Substitutions in a nanobody designed against toxin Y4kP

The target was Y4kP, a bacterial toxin, and the sequence used may represent a single domain. Its binding site combined a short strand near the N terminus with an adjoining helical surface.

Target sequence: MSKASLKWLRLALRDLDKIASYIAKDNPTAAQKVVQRIYEVALNLRDYPALGRLGRVPGTRELIISGFPFILVYRVKGRRVEILRVLHGARKWPPDKNNF

Starting nanobody (VHH, 123 residues): EVQLVESGGRLVRTGGSLRLSCAASGFLTPYFDMGWFRQAPGKEREVVAAIDRLGRPLTHASFVKGRFTISRDNAKNTVYLQMNSLKPEDTAVYYCAAQFSAGGYGPEDFDYWGQGTQVTVSS

Modelled complex:
Amino acid sequence: MSKASLKWLRLALRDLDKIASYIAKDNPTAAQKVVQRIYEVALNLRDYPALGRLGRVPGTRELIISGFPFILVYRVKGRRVEILRVLHGARKWPPDKNNF
Amino acid sequence: EVQLVESGGRLVRTGGSLRLSCAASGFLTPYFDMGWFRQAPGKEREVVAAIDRLGRPLTHASFVKGRFTISRDNAKNTVYLQMNSLKPEDTAVYYCAAQFSAGGYGPEDFDYWGQGTQVTVSS
């Protein structure tokens, strides 16, 4: 059995790095736990690509990361899951129609 | 903010040994699978070896046939390539690469790249 591939788009990697850096200023251990959890949830989408609800942007899905105020925005392209953004839950989304 | 910096490339004689190092920095570093690629003049960049985030080797190119060993030291965020029994055909620029995505070991599957370090093997 083959699994779907997982691709992190550049903006999603930047989102994750910013989240981790922000948390790490006060709590490096918490930053590591957040990154680990987000990474594990994203990997799980290879097996369960429809797990997230239909997203606010057409063609995307959104998955709330349990236990943390983060949302994965992703899309499914055949046998590939593409992580588009990692949002903090209080953050406005979409922030601007041209920003996606 | 992710950076990969290779070092250790130099001129060596056929049959010699060389150890390359790649220092990684950035908050995502513990989650990288890492790889070494090489590019000889006029050729495409090709995977040499890859290692997972836990230090388990993932793949080796057939042309290395046990001559090269990839390893990593997660405490130092550093990946190594031990190259033994070097041949003139191993002359290339060697690149360190990091993968947060999952799906393969081609150049298109790696998200971050170092600047490269030159290895030259003389007769």

All structures and binding outcomes described here were computed rather than measured. Residues are numbered sequentially along each chain, without an antibody numbering scheme. Every substitution was made in the nanobody, and each candidate was compared with its parent, the best design up to that point.

1. The first candidate carried Y31→I/S101→D/A102→S. In CDR1, Y31 lay against target V35 and Q36 and hydrogen-bonded to the backbone of Q32 and Q36. In CDR3, S101 touched target K7 and hydrogen-bonded to the W8 backbone, while A102 made a backbone-to-backbone hydrogen bond with target L6. Predicted binding was much weaker, and the nanobody could not be placed reliably. Helix contacts, strand contacts or both may have been disrupted.

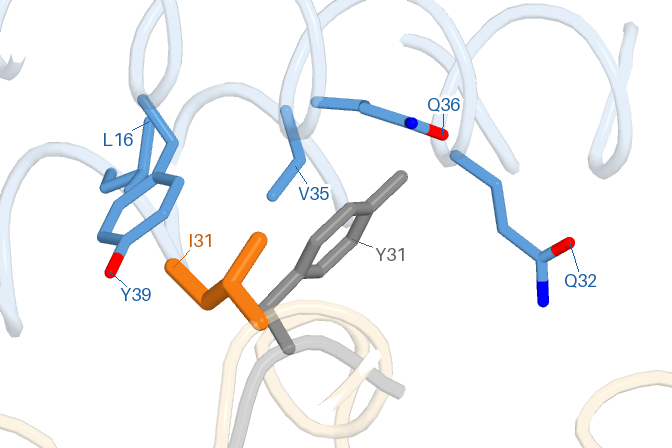
Y31→I is shown near target Q32, V35 and Q36, with the old side chain gray, the new one orange and target residues blue. Here and below, any dashes link polar atoms that lie close in one sampled model; the text goes by what most predictions agree on, which may be fewer bonds.

2. In F27→E/E108→D/Y112→H, the original F27 of CDR1 rested on target S21 and A24, while in CDR3, E108 grazed target K7 and Y112 met target L13. The combination was computed to be highly unfavorable and gave no dependable binding geometry. Replacing aromatic rings with more polar groups plausibly cost hydrophobic contact, although the individual effects were not separated.

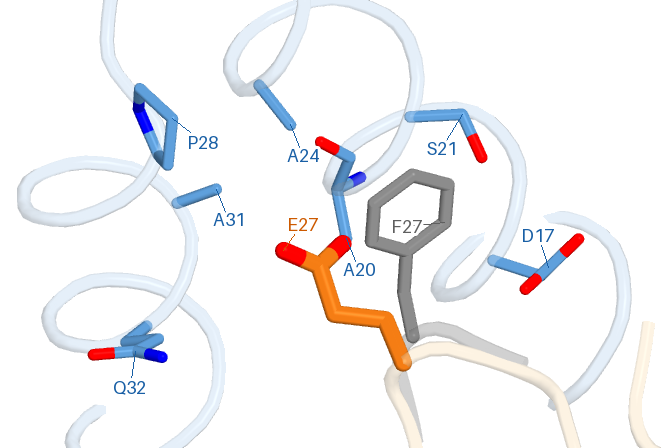
F27→E is overlaid on the parent's pose near target A20, S21 and A24.

3. L28→V/A102→V altered a CDR1 leucine touching target L16 and V35 and the alanine bonded to target L6. Predicted binding was essentially unchanged, so the parent was kept. Each valine preserved its predecessor's contacts, consistent with either neutral changes or opposing effects.

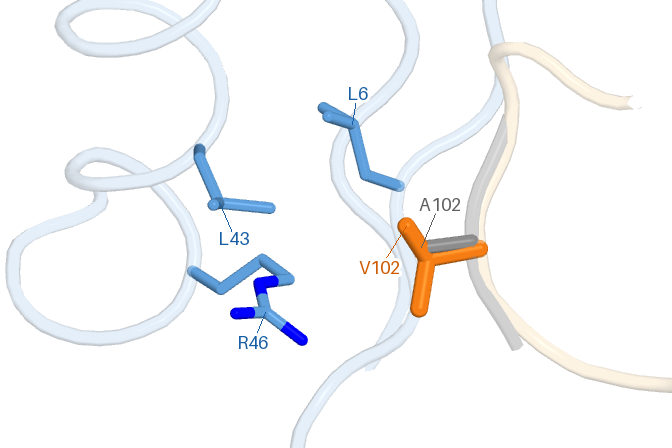
A102→V is shown with target L6, L43 and R46.

4. S101→M replaced only the serine that touched target K7 and bonded to the W8 backbone. Predicted binding weakened sharply, and no clear bound arrangement emerged. Methionine is longer and lacks a hydroxyl, so it may have both crowded the strand and removed a hydrogen bond.

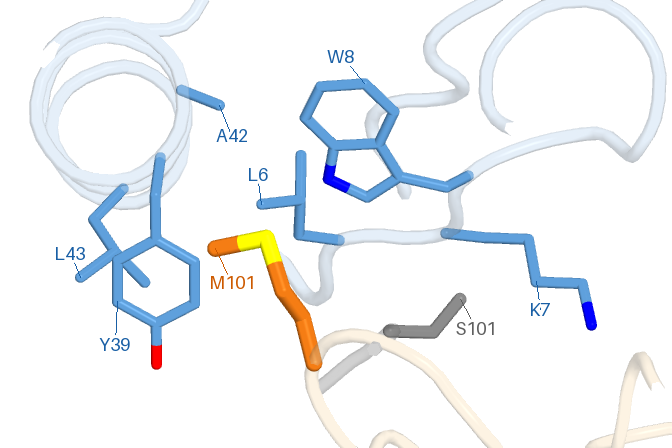
S101→M is shown with target L6, K7, W8 and Y39.

5. S101→I put a branched hydrocarbon in place of the same serine beside target K7 and W8. This was computed to be strongly unfavorable, leaving the nanobody's position uncertain. Branching next to the backbone may have hindered the loop's approach to the strand.

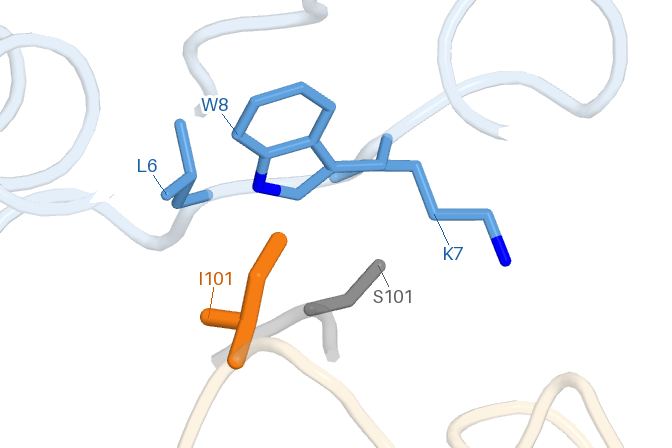
S101→I is overlaid on the parent's pose beside target L6, K7 and W8.

6. S101→V introduced a smaller branched residue at that contact with target K7 and W8. Predicted binding was far weaker, again without a reliable complex. Since even valine was poorly tolerated, the position probably depended on serine's small size, its hydroxyl or both.

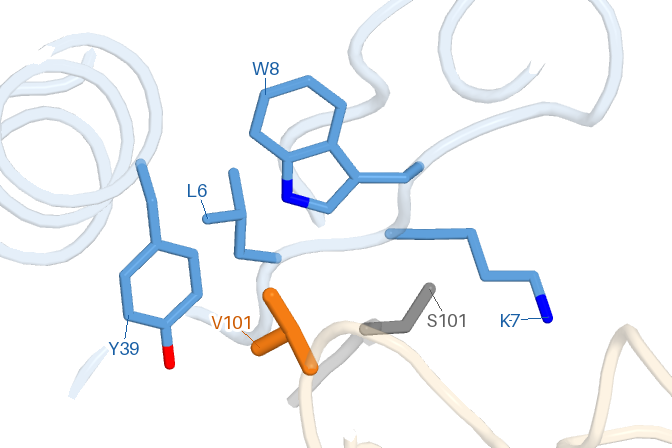
S101→V is shown with target L6, K7, W8 and Y39.

7. R53→Y changed a CDR2 arginine that lay against target Y39 and hydrogen-bonded to it. The substitution was computed to be very unfavorable, and new contacts could not be assigned with confidence. A rigid ring may have been unable to reproduce the reach of arginine's flexible, charged side chain.

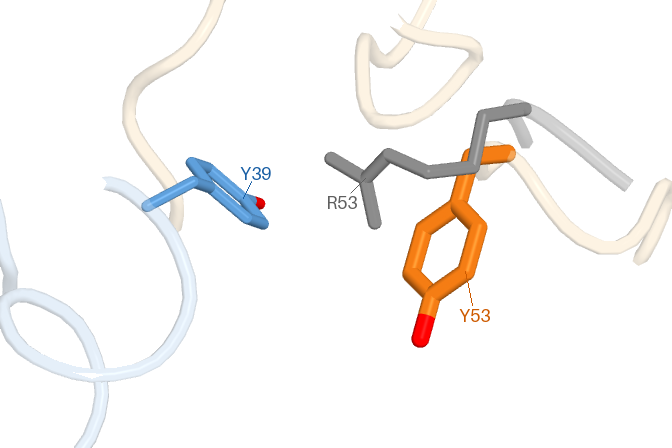
R53→Y is shown beside target Y39.

8. R53→I exchanged the same partner of target Y39 for a short aliphatic residue. Predicted binding was weaker, though the loss was smaller than with tyrosine. The bound orientation was uncertain, but the two results suggested that hydrophobic surface alone could not replace arginine.

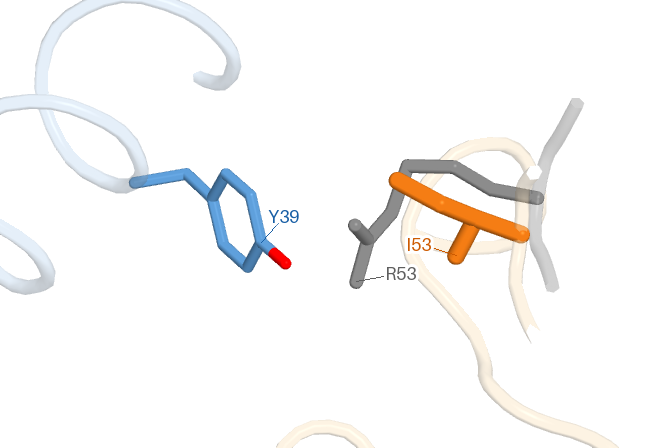
R53→I is shown beside target Y39.

9. Y31→F/L54→N/G104→T removed the hydroxyl from the tyrosine contacting target Q32, V35 and Q36, and changed L54 in CDR2 and G104 in CDR3, neither of which had a persistent target contact. Predicted binding stayed about level, and the parent was retained. F31 met the same target residues without the hydrogen bonds, N54 and T104 remained unengaged, and nanobody L28 gained contact with target D17. The ring at position 31 appeared to matter more than its hydroxyl.

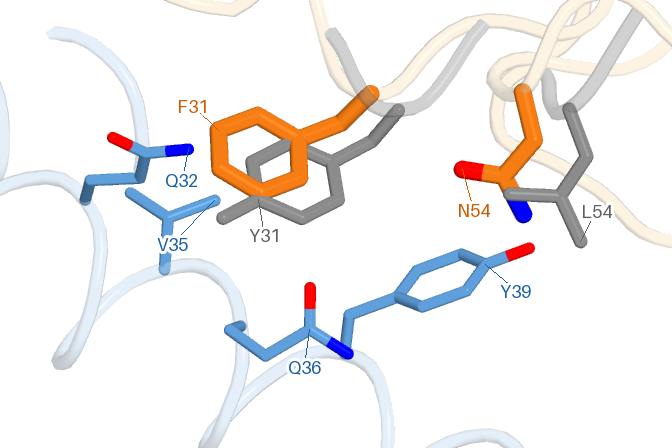
Y31→F/L54→N is shown with target Q32, V35, Q36 and Y39.

10. L28→K/E108→N replaced the leucine against target L16 and V35 and the glutamate that brushed target K7. The pair was computed to be unfavorable and yielded no well-defined complex. Placing a charge on a hydrophobic patch was a likely cause, although E108→N could have contributed.

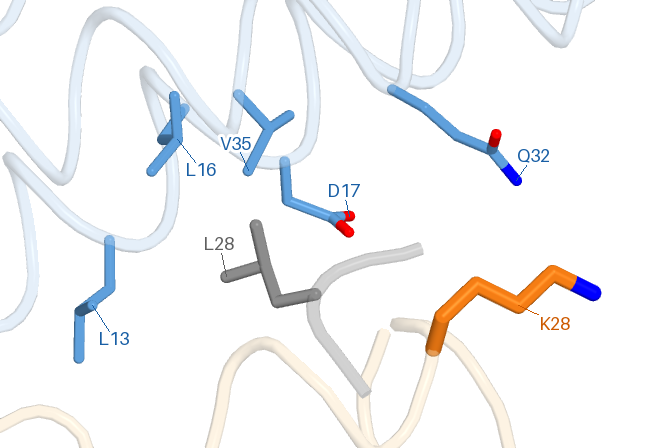
L28→K is overlaid on the parent's pose near target L16, D17 and V35.

11. A102→V alone changed the residue whose backbone paired with target L6. Predicted binding was stronger, and this candidate became the parent. The backbone bond persisted with no added contact to explain the gain, though valine's preference for extended conformations may have helped. By comparison, L28→V had probably offset this benefit in candidate 3.

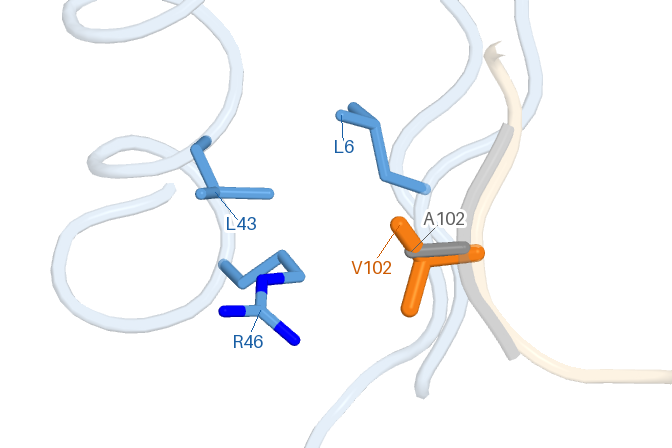
A102→V is shown near target L6, L43 and R46.

12. Y31→F was made in the new parent, where Y31 touched target V35, Q36 and Y39. The effect on predicted binding was roughly neutral, and the parent was kept. F31 contacted target Q32, V35 and Q36, supporting the inference that the hydroxyl was dispensable.

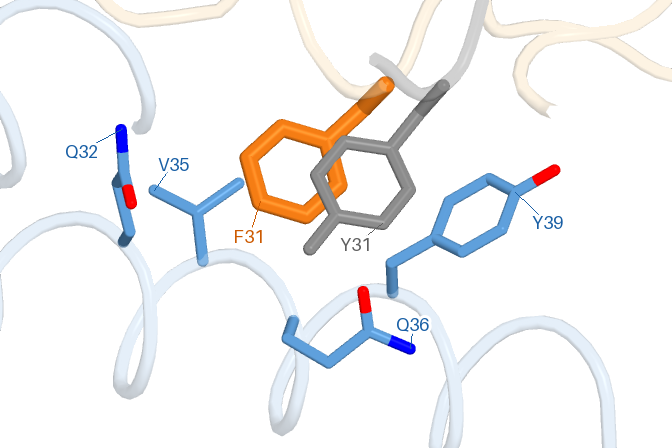
Y31→F is shown with target Q32, V35, Q36 and Y39.

13. Y31→F/L58→I/F100→L altered the tyrosine against target V35, Q36 and Y39, a CDR2 leucine without lasting target contact, and a CDR3 phenylalanine set among target W8, L13, L16 and Y39. The set was computed to be favorable, and all three were carried forward. F31 touched target V35 and Q36, I58 stayed unengaged, and L100 kept target W8, L13 and Y39 but lost L16. Because Y31→F alone had been neutral, the gain probably involved the other substitutions, but the contacts did not explain it.

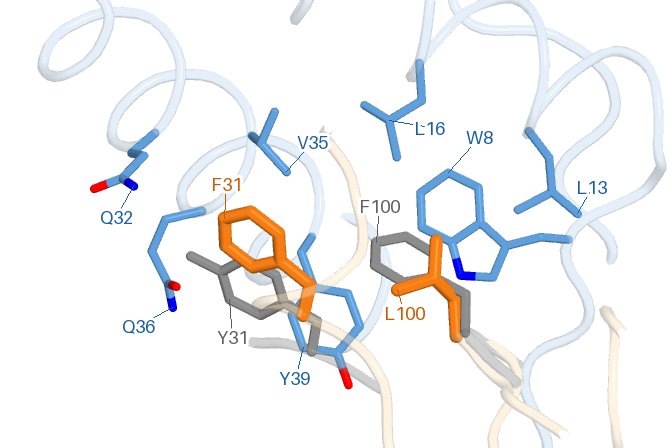
F100→L/Y31→F is shown with target W8, L13, L16, V35, Q36 and Y39.

14. F27→Y/P57→I changed a ring that now rested on target A20, A24 and A31, along with a CDR2 proline lacking regular target contact. Predicted binding strengthened, making this candidate the parent. Y27 lay against target A20, S21 and A24, while I57 made no consistent contact. Tyrosine may have suited this partly polar surface, although no new hydrogen bond was identified.

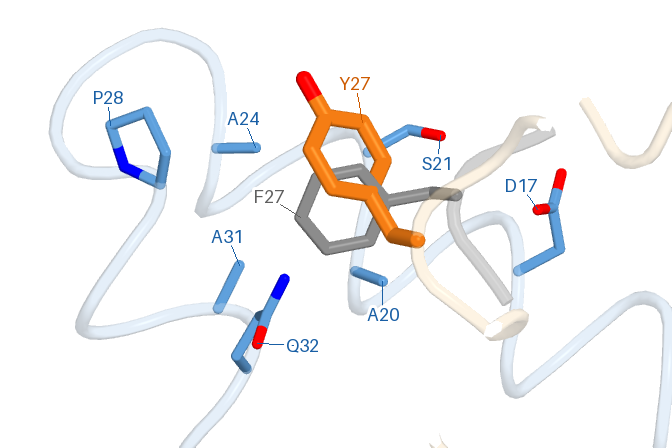
F27→Y is shown with target A20, S21, A24 and A31.

15. Y27→F/L100→F restored both phenylalanines, replacing the tyrosine on target A20, S21 and A24 and the leucine on target W8, L13 and Y39. The double reversion was computed to be unfavorable and was not kept. F27 retained the same partners, and F100 added target L16, so broader contact did not ensure stronger predicted binding. Either substitution could have caused the loss.

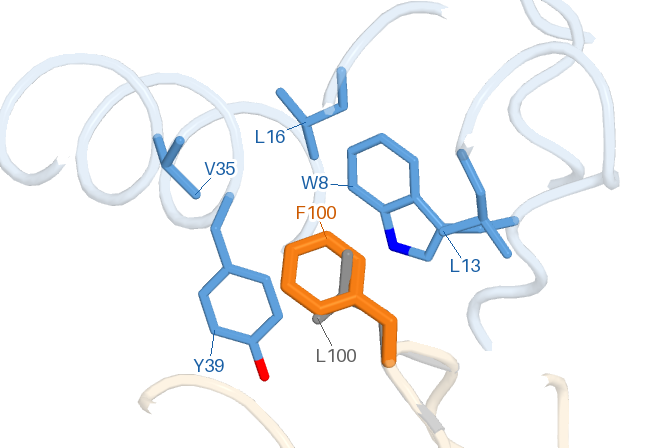
L100→F is shown with target W8, L13, L16 and Y39.

16. Y27→F alone removed the hydroxyl from the ring against target A20, S21 and A24. Predicted binding was weaker, so Y27 stayed. F27 kept target A20 and A24 but lost S21. This supported a role for tyrosine in the gain of candidate 14 and left the separate effect of position 100 unresolved. Loss of S21 was at most a partial explanation, since candidate 15 had retained that contact.

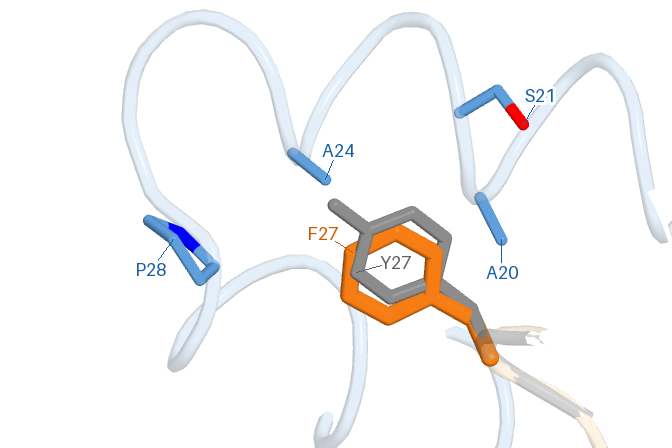
Y27→F is shown with target A20, S21, A24 and P28.

The best design overall was candidate 14, which carried F27→Y/Y31→F/P57→I/L58→I/F100→L/A102→V. Its predicted binding was much stronger than that of the starting nanobody, and its interface was modelled with moderate confidence.

Final sequence: EVQLVESGGRLVRTGGSLRLSCAASGYLTPFFDMGWFRQAPGKEREVVAAIDRLGRIITHASFVKGRFTISRDNAKNTVYLQMNSLKPEDTAVYYCAAQLSVGGYGPEDFDYWGQGTQVTVSS

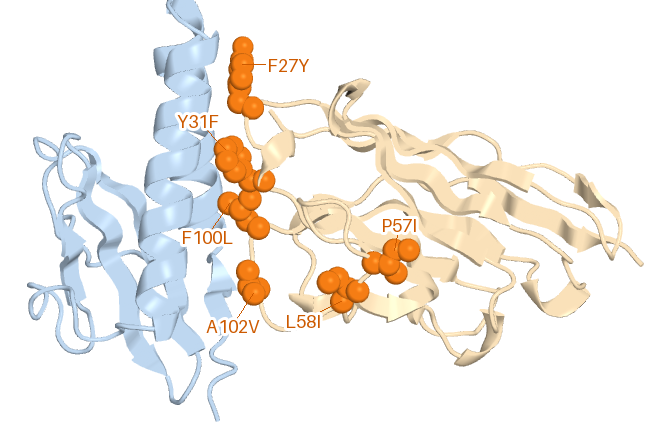
The final complex is shown with the target pale blue, the nanobody pale orange and the side chains that differ from the start as orange spheres.

Along the target strand, the predictions favored a CDR3 with a small, polar serine at position 101, bonded to the target W8 backbone, and a valine at 102, paired with target L6. Nanobody D111 formed a salt bridge with target K7 and joined Y112 against target L13, although neither nanobody residue was varied alone. Position 100 supplied a hydrophobic side chain to target W8, L13 and Y39, with no isolated evidence for leucine over phenylalanine.

On the helices, the predictions favored tyrosine at nanobody position 27 against target A20, S21 and A24, leucine at 28 against target L16 and V35, either phenylalanine or tyrosine at 31 against target V35 and Q36, and arginine at 53 against target Y39. They argued against larger hydrophobic residues at 101, tyrosine or isoleucine at 53 and, less certainly because other substitutions accompanied them, charged residues at 27, 28 or 101.